The starting design was a 63-residue minibinder that laid two helices across the strands of its target, a DUF503 domain-containing protein. The structures and binding effects described here, however plausible, were computed rather than measured.

Target sequence: MVIGSLVITLHVPESHSLKEKRQVVRSLSARLRQGFNVAVAEVGDHDLWQSAELGIACVSGDGRHADEMCQKVLRFVEGEAEAMVTGSRFELVHL

Starting binder sequence: DMKLYIVGLSKGMVEEGAPIENLQIAARFLIRVAAATRDPEVSELAFENASILKKEIRRKRRQ

This is the structural model for those sequences.
């Protein structure tokens, strides 16, 4: 049994308010939840207009599957037009 | 910071109206974090937030 934890740091250059940043981040989060078997939410930088930390969590019986899932999520987010990935941190824990 | 991650994940998913399926993934994840960690504060926080997610799942099922 394996858990995967991915944190993606995002820059939102066109945002000029917390409301605009949250709209971008929440839209992305909803699309990730629809397209992948993951838990996802903003986990940091909540008060910043142009920065967000996006937390992604998955549970799998297979460590290769958890790693592949997180890599696909990261590639999806890197393809987003309204937010730029400025960092990512991934941890895999075998139980 | 694992404590911020735990709280942010659970609170964010509830506030964003995440579907039951994704809430279940988060709850399962947090229970496993609680079991794996050696930090009692992290363990307690993970169990508490898993409970919050389970309550939200129950609430959504009543709708």

On the binder's first helix, Tyr5, Leu9 and Met13 met largely nonpolar strand residues, while Glu16 formed a salt bridge with target Arg33. Binder Ala18, in the connecting loop, and Asn22, Ile25, Phe29 and Arg32, on the second helix, completed the interface. This design was the first template, and a mutant replaced the template only by improving on it.

With binder arginine 32 changed to methionine, predicted binding appeared diminished. Arg32 had rested against target Met1, Ile3 and Leu95. The mutant could not be placed reliably on the target, so its contacts offered no explanation.

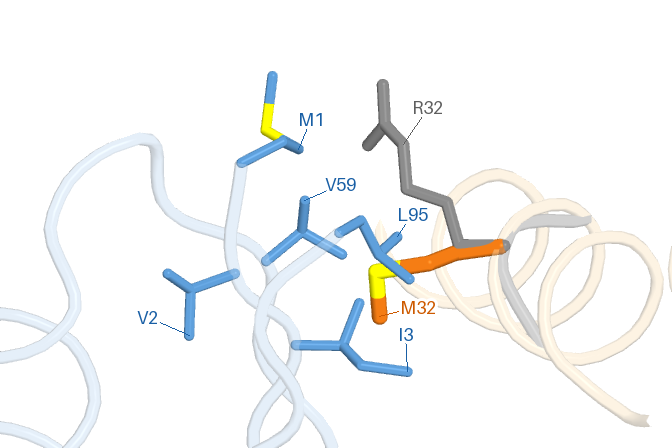
Arginine 32 (gray) to methionine (orange), overlaid on the template's pose, with target Met1, Ile3, Val59 and Leu95 in blue. Dashes in these pictures mark polar contacts in a single prediction; a bond that most other predictions lack is treated as absent in the text.

Once the binder acquired glutamate 16 to tyrosine, the complex was expected to be less stable. Glu16 had touched target Arg26 and paired with Arg33. No dependable structure emerged, but losing a negative charge beside these arginines was a likely cause.

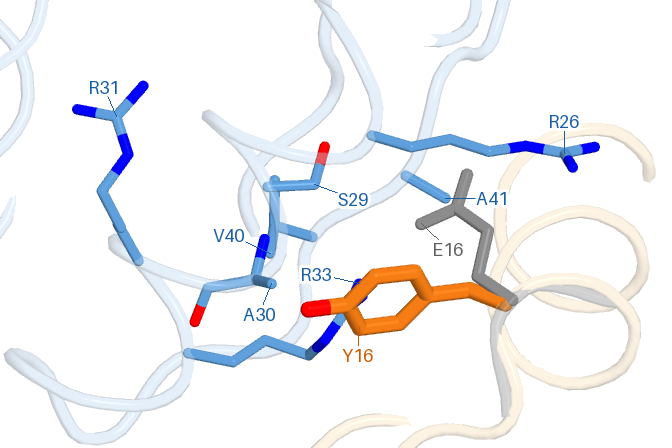
Glutamate 16 to tyrosine, overlaid on the template's pose near target Arg26 and Arg33.

With alanine 18 to isoleucine, the binder was predicted to bind less avidly. The small loop residue had sat against target Arg33. A branched side chain may have crowded that spot, although the mutant's position was uncertain.

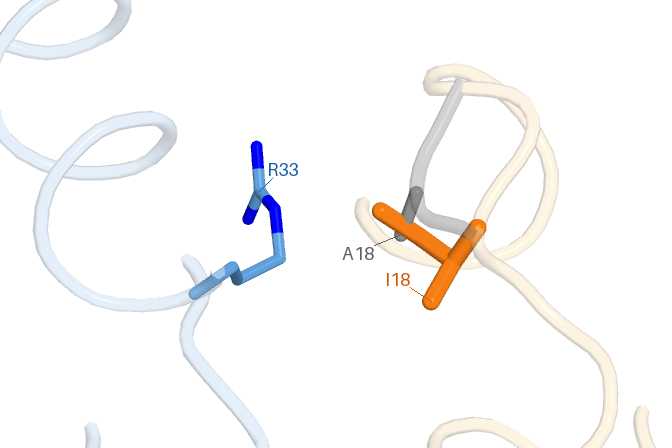
Alanine 18 to isoleucine beside target Arg33.

In the presence of tyrosine 5 to glutamate, asparagine 22 to threonine and isoleucine 31 to leucine, modelled binding was reduced. Tyr5 and Asn22 had hydrogen-bonded to the backbone of target Ile56 and Val38, respectively, whereas Ile31 had made no consistent contact. The new interface was unresolved. Placing a charge near target Val7 and Val43 may have been costly, but no single mutation could be blamed.

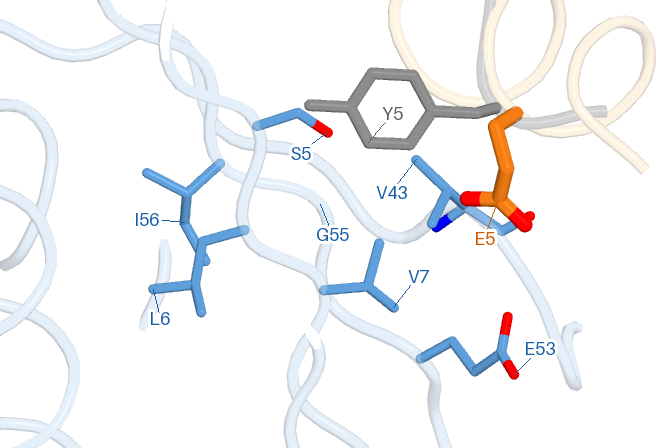
Tyrosine 5 to glutamate, overlaid on the template's pose near target Val7, Val43, Gly55 and Ile56.

Given valine 33 to leucine, the complex was computed to be more stable. Val33, on the second helix, had only grazed target Ile3, whereas leucine settled against it, presumably because the longer side chain closed a nonpolar gap. This mutant became the template.

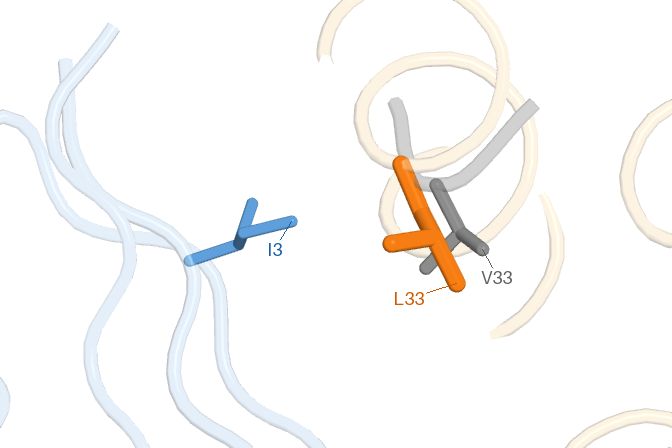
Valine 33 to leucine beside target Ile3.

Carrying glycine 12 to asparagine, methionine 13 to tyrosine and alanine 26 to leucine, the binder was expected to bind far less avidly. Gly12 had skimmed target Ala41, while Met13 and, more lightly, Ala26 had met target Ala39. Every mutation added bulk where the helices approached the strand, which suggested crowding, though no reliable model confirmed it.

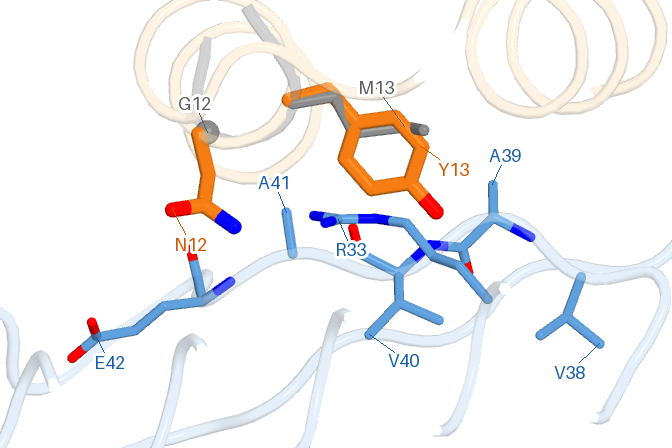
Methionine 13 to tyrosine and glycine 12 to asparagine, overlaid on the template's pose near target Ala39, Val40 and Ala41.

After mutation of methionine 2 to leucine, predicted binding appeared unaffected. Met2, at the start of the first helix, had brushed target Ser5 and Glu91, and leucine made no lasting contact. The position seemed to contribute little, and the template kept methionine.

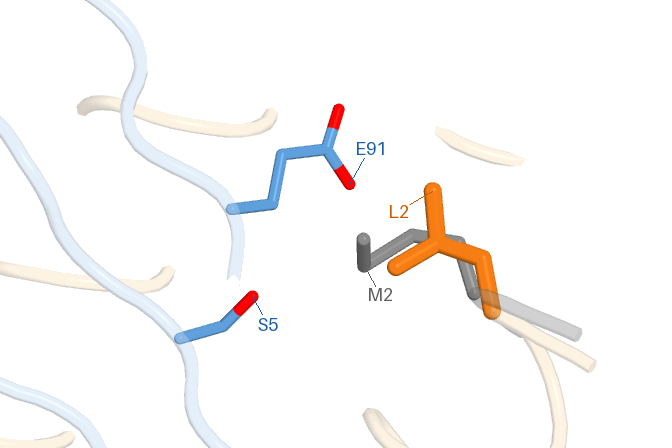
Methionine 2 to leucine near target Ser5 and Glu91.

When the binder acquired tyrosine 5 to phenylalanine, methionine 13 to valine and arginine 32 to methionine, the modelled complex was far more stable. Phe5 gave up the hydrogen bond to target Ile56 but kept Ser5, Val7 and Gly55 and reached Ala57. Val13 lost the contact with target Ala39 and only skirted Val40 and Ala41. Met32 covered target Met1, Ile3, Val59 and Leu95, as arginine had in this template. Elsewhere, binder Ala36 gained contact with target Leu95, and binder Leu9 lost contact with target Val40.

All three mutations were carried forward, with none credited individually. Because Met32 alone had been unfavorable in the starting design, either its effect depended on the surrounding sequence or the other mutations outweighed it.

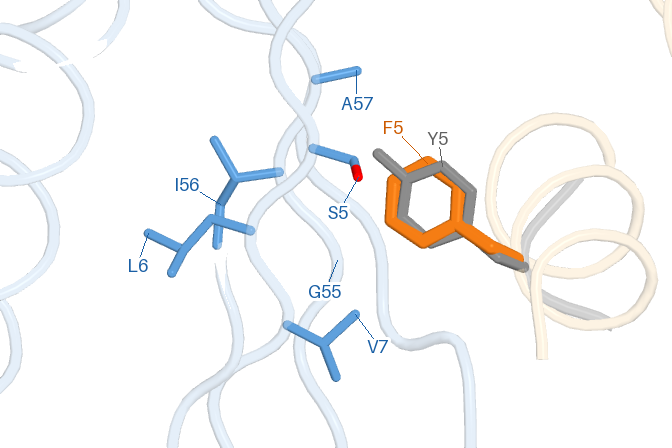
Tyrosine 5 to phenylalanine among target Ser5, Val7, Gly55, Ile56 and Ala57.

With glutamate 16 to lysine, the binder was predicted to hold the target far less avidly. In the new template, Glu16 had lain against target Arg26 and Ala41, paired with Arg33 and hydrogen-bonded to the backbone of Glu42. The mutant found no convincing placement, and the reversed charge probably turned attraction to the arginines into repulsion.

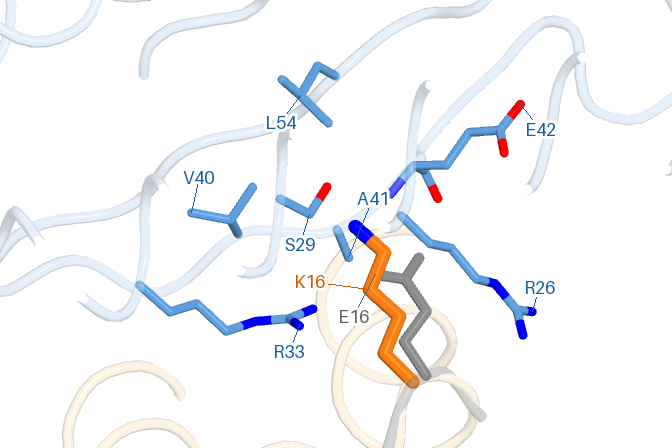
Glutamate 16 to lysine, overlaid on the template's pose near target Arg26, Arg33 and Glu42.

In the presence of leucine 9 to histidine, glycine 12 to arginine and glutamate 16 to leucine, computed binding fell sharply. Leu9 had covered target Ala39, and Gly12 had lain close to target Ala41. The mutant's arrangement was uncertain. Loss of the Glu16 carboxylate was a plausible cause, but could not be separated from the other changes.

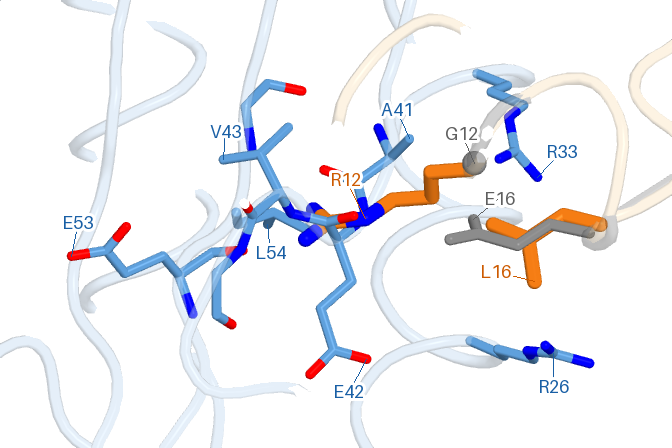
Glutamate 16 to leucine and glycine 12 to arginine, overlaid on the template's pose near target Arg26, Arg33, Ala41 and Glu42.

Given isoleucine 25 to phenylalanine, the complex was expected to be far less stable. From the second helix, both side chains met target Asn37, Val38 and Ala39, so the contacts did not explain the loss. The rigid ring may have fitted this surface poorly.

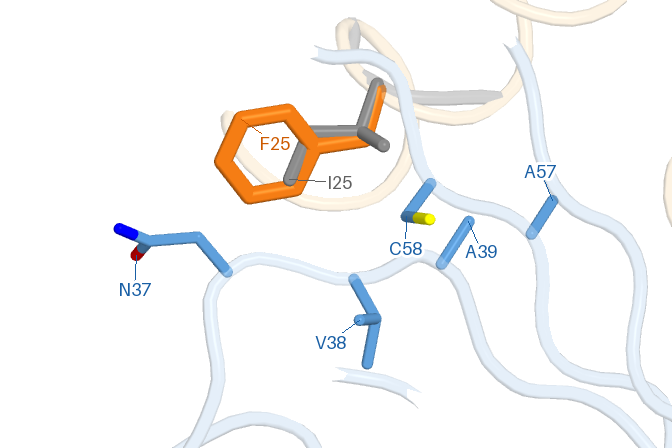
Isoleucine 25 to phenylalanine beside target Asn37, Val38 and Ala39.

With isoleucine 25 to methionine, the modelled binder bound less avidly. Methionine kept isoleucine's partners and extended to target Cys58 and Val59, while binder Asn22 gained contact with target Ala39 and a hydrogen bond to the Val40 backbone. The wider contact brought no benefit, suggesting that this site preferred the compact, branched shape of isoleucine.

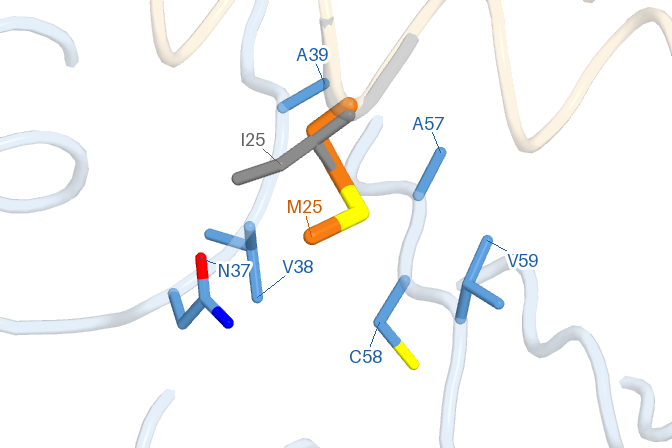
Isoleucine 25 to methionine near target Asn37, Ala39, Cys58 and Val59.

After mutation of leucine 4 to arginine, predicted binding appeared enhanced. Leu4, on the first helix, had scarcely reached target Val43, whereas arginine formed a salt bridge with target Glu53. The long, positive side chain apparently put a nearly idle position to use, and this mutant became the template.

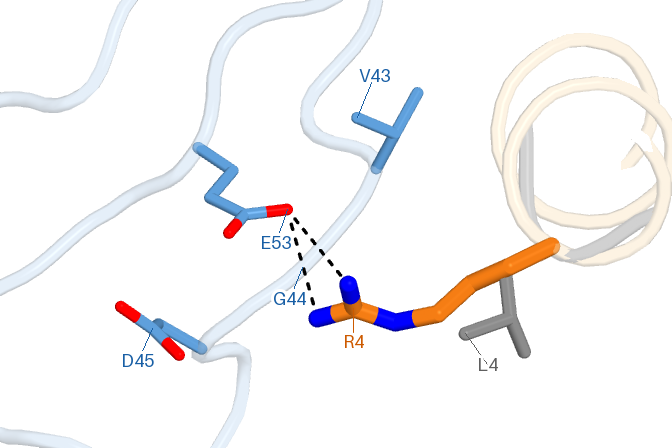
Leucine 4 to arginine near target Val43, Asp45 and Glu53.

Once the binder acquired phenylalanine 5 to leucine, the complex was computed to be less stable. The ring had pressed against target Ser5, Val7, Gly55 and Ala57, while leucine made only glancing contact with Ser5, Val7, Val43 and Gly55. Nonpolar character alone seemed insufficient to cover this patch of small residues.

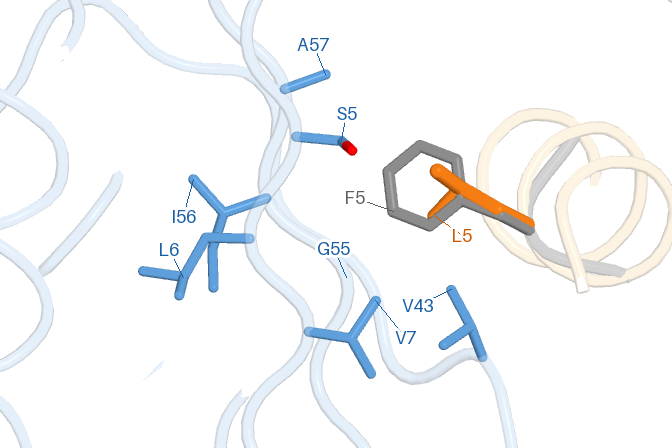
Phenylalanine 5 to leucine among target Ser5, Val7, Val43, Gly55 and Ala57.

Carrying glutamate 16 to glutamine, asparagine 22 to serine and methionine 32 to arginine, the binder was expected to bind far less avidly. Glu16 and Asn22 had both engaged target Arg33 and the nearby backbone, and Met32 had covered the nonpolar patch around target Ile3. No trustworthy structure resulted. Weakened polar anchoring may have contributed, but the individual effects were not isolated.

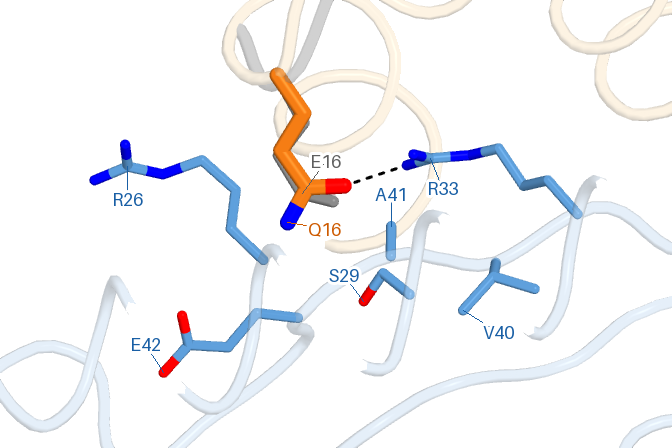
Glutamate 16 to glutamine near target Arg26, Arg33 and Glu42.

In the presence of methionine 32 to tyrosine, modelled binding was essentially unchanged. Tyrosine met the same target residues, Met1, Ile3, Val59 and Leu95, so this patch appeared to accept either a ring or a flexible nonpolar chain. The template retained methionine.

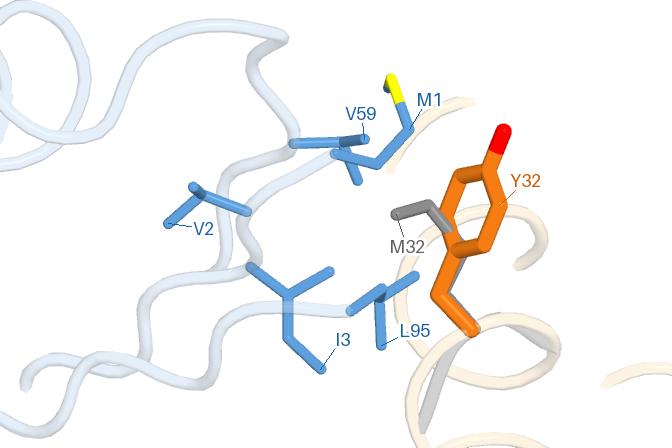
Methionine 32 to tyrosine beside target Met1, Ile3, Val59 and Leu95.

Given glutamate 16 to isoleucine, the complex was predicted to be far less stable. Isoleucine lost the salt bridge and backbone hydrogen bond and merely brushed target Arg33 and Val40, while binder Ala18 also lost touch with Arg33. Like the other replacements of Glu16, this pointed to a need for the carboxylate.

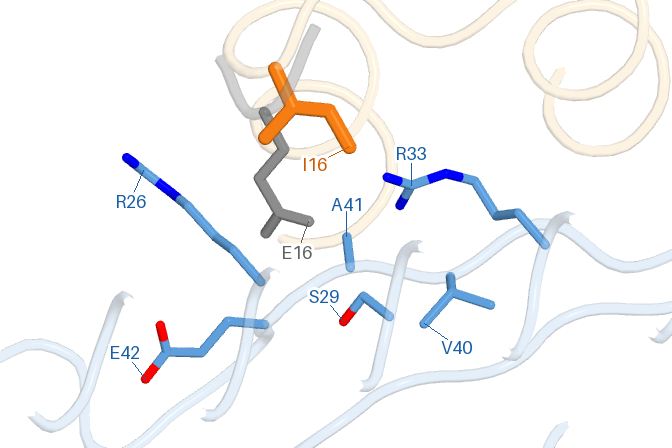
Glutamate 16 to isoleucine near target Arg26, Arg33, Val40 and Glu42.

With phenylalanine 5 to threonine, the binder was computed to bind far less avidly. Its position on the target could not be established. The small, polar side chain probably left bare the surface around target Val7 and Gly55 that the ring had covered, consistent with a larger penalty than for leucine.

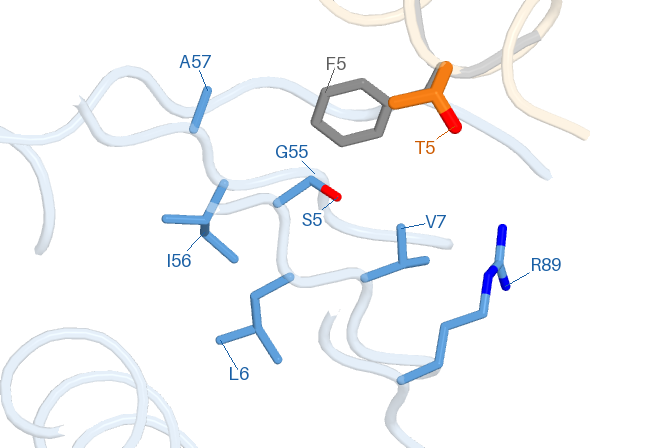
Phenylalanine 5 to threonine, overlaid on the template's pose near target Ser5, Val7, Gly55 and Ala57.

The best design was therefore the template carrying Arg4, Phe5, Val13, Met32 and Leu33. Its interface was modelled with confidence, and its predicted binding was far better than that of the start.

Final binder sequence: DMKRFIVGLSKGVVEEGAPIENLQIAARFLIMLAAATRDPEVSELAFENASILKKEIRRKRRQ

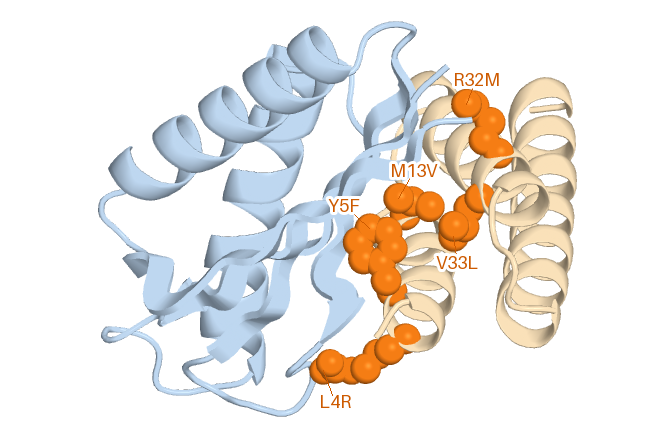
The final complex, with the target pale blue, the binder pale orange and side chains that differ from the start as orange spheres.

Overall, the predictions favored close nonpolar packing across the target's strands, supported by salt bridges. On the binder's first helix, they called for glutamate at 16 against target Arg33 and the Glu42 backbone, an aromatic ring at 5 over target Val7 and Gly55, and arginine at 4 beside target Glu53. On the second, they favored isoleucine at 25 against target Asn37 to Ala39, leucine at 33 against target Ile3 and, in the final background, methionine or tyrosine at 32. Binder Leu9, Asn22, Arg28, Phe29 and Ala36 also lined the interface but were not tested individually. The predictions argued against removing the charge at 16, shrinking the residue at 5, putting isoleucine at 18, exchanging Ile25 for a longer or aromatic side chain, and enlarging positions 12, 13 and 26 together.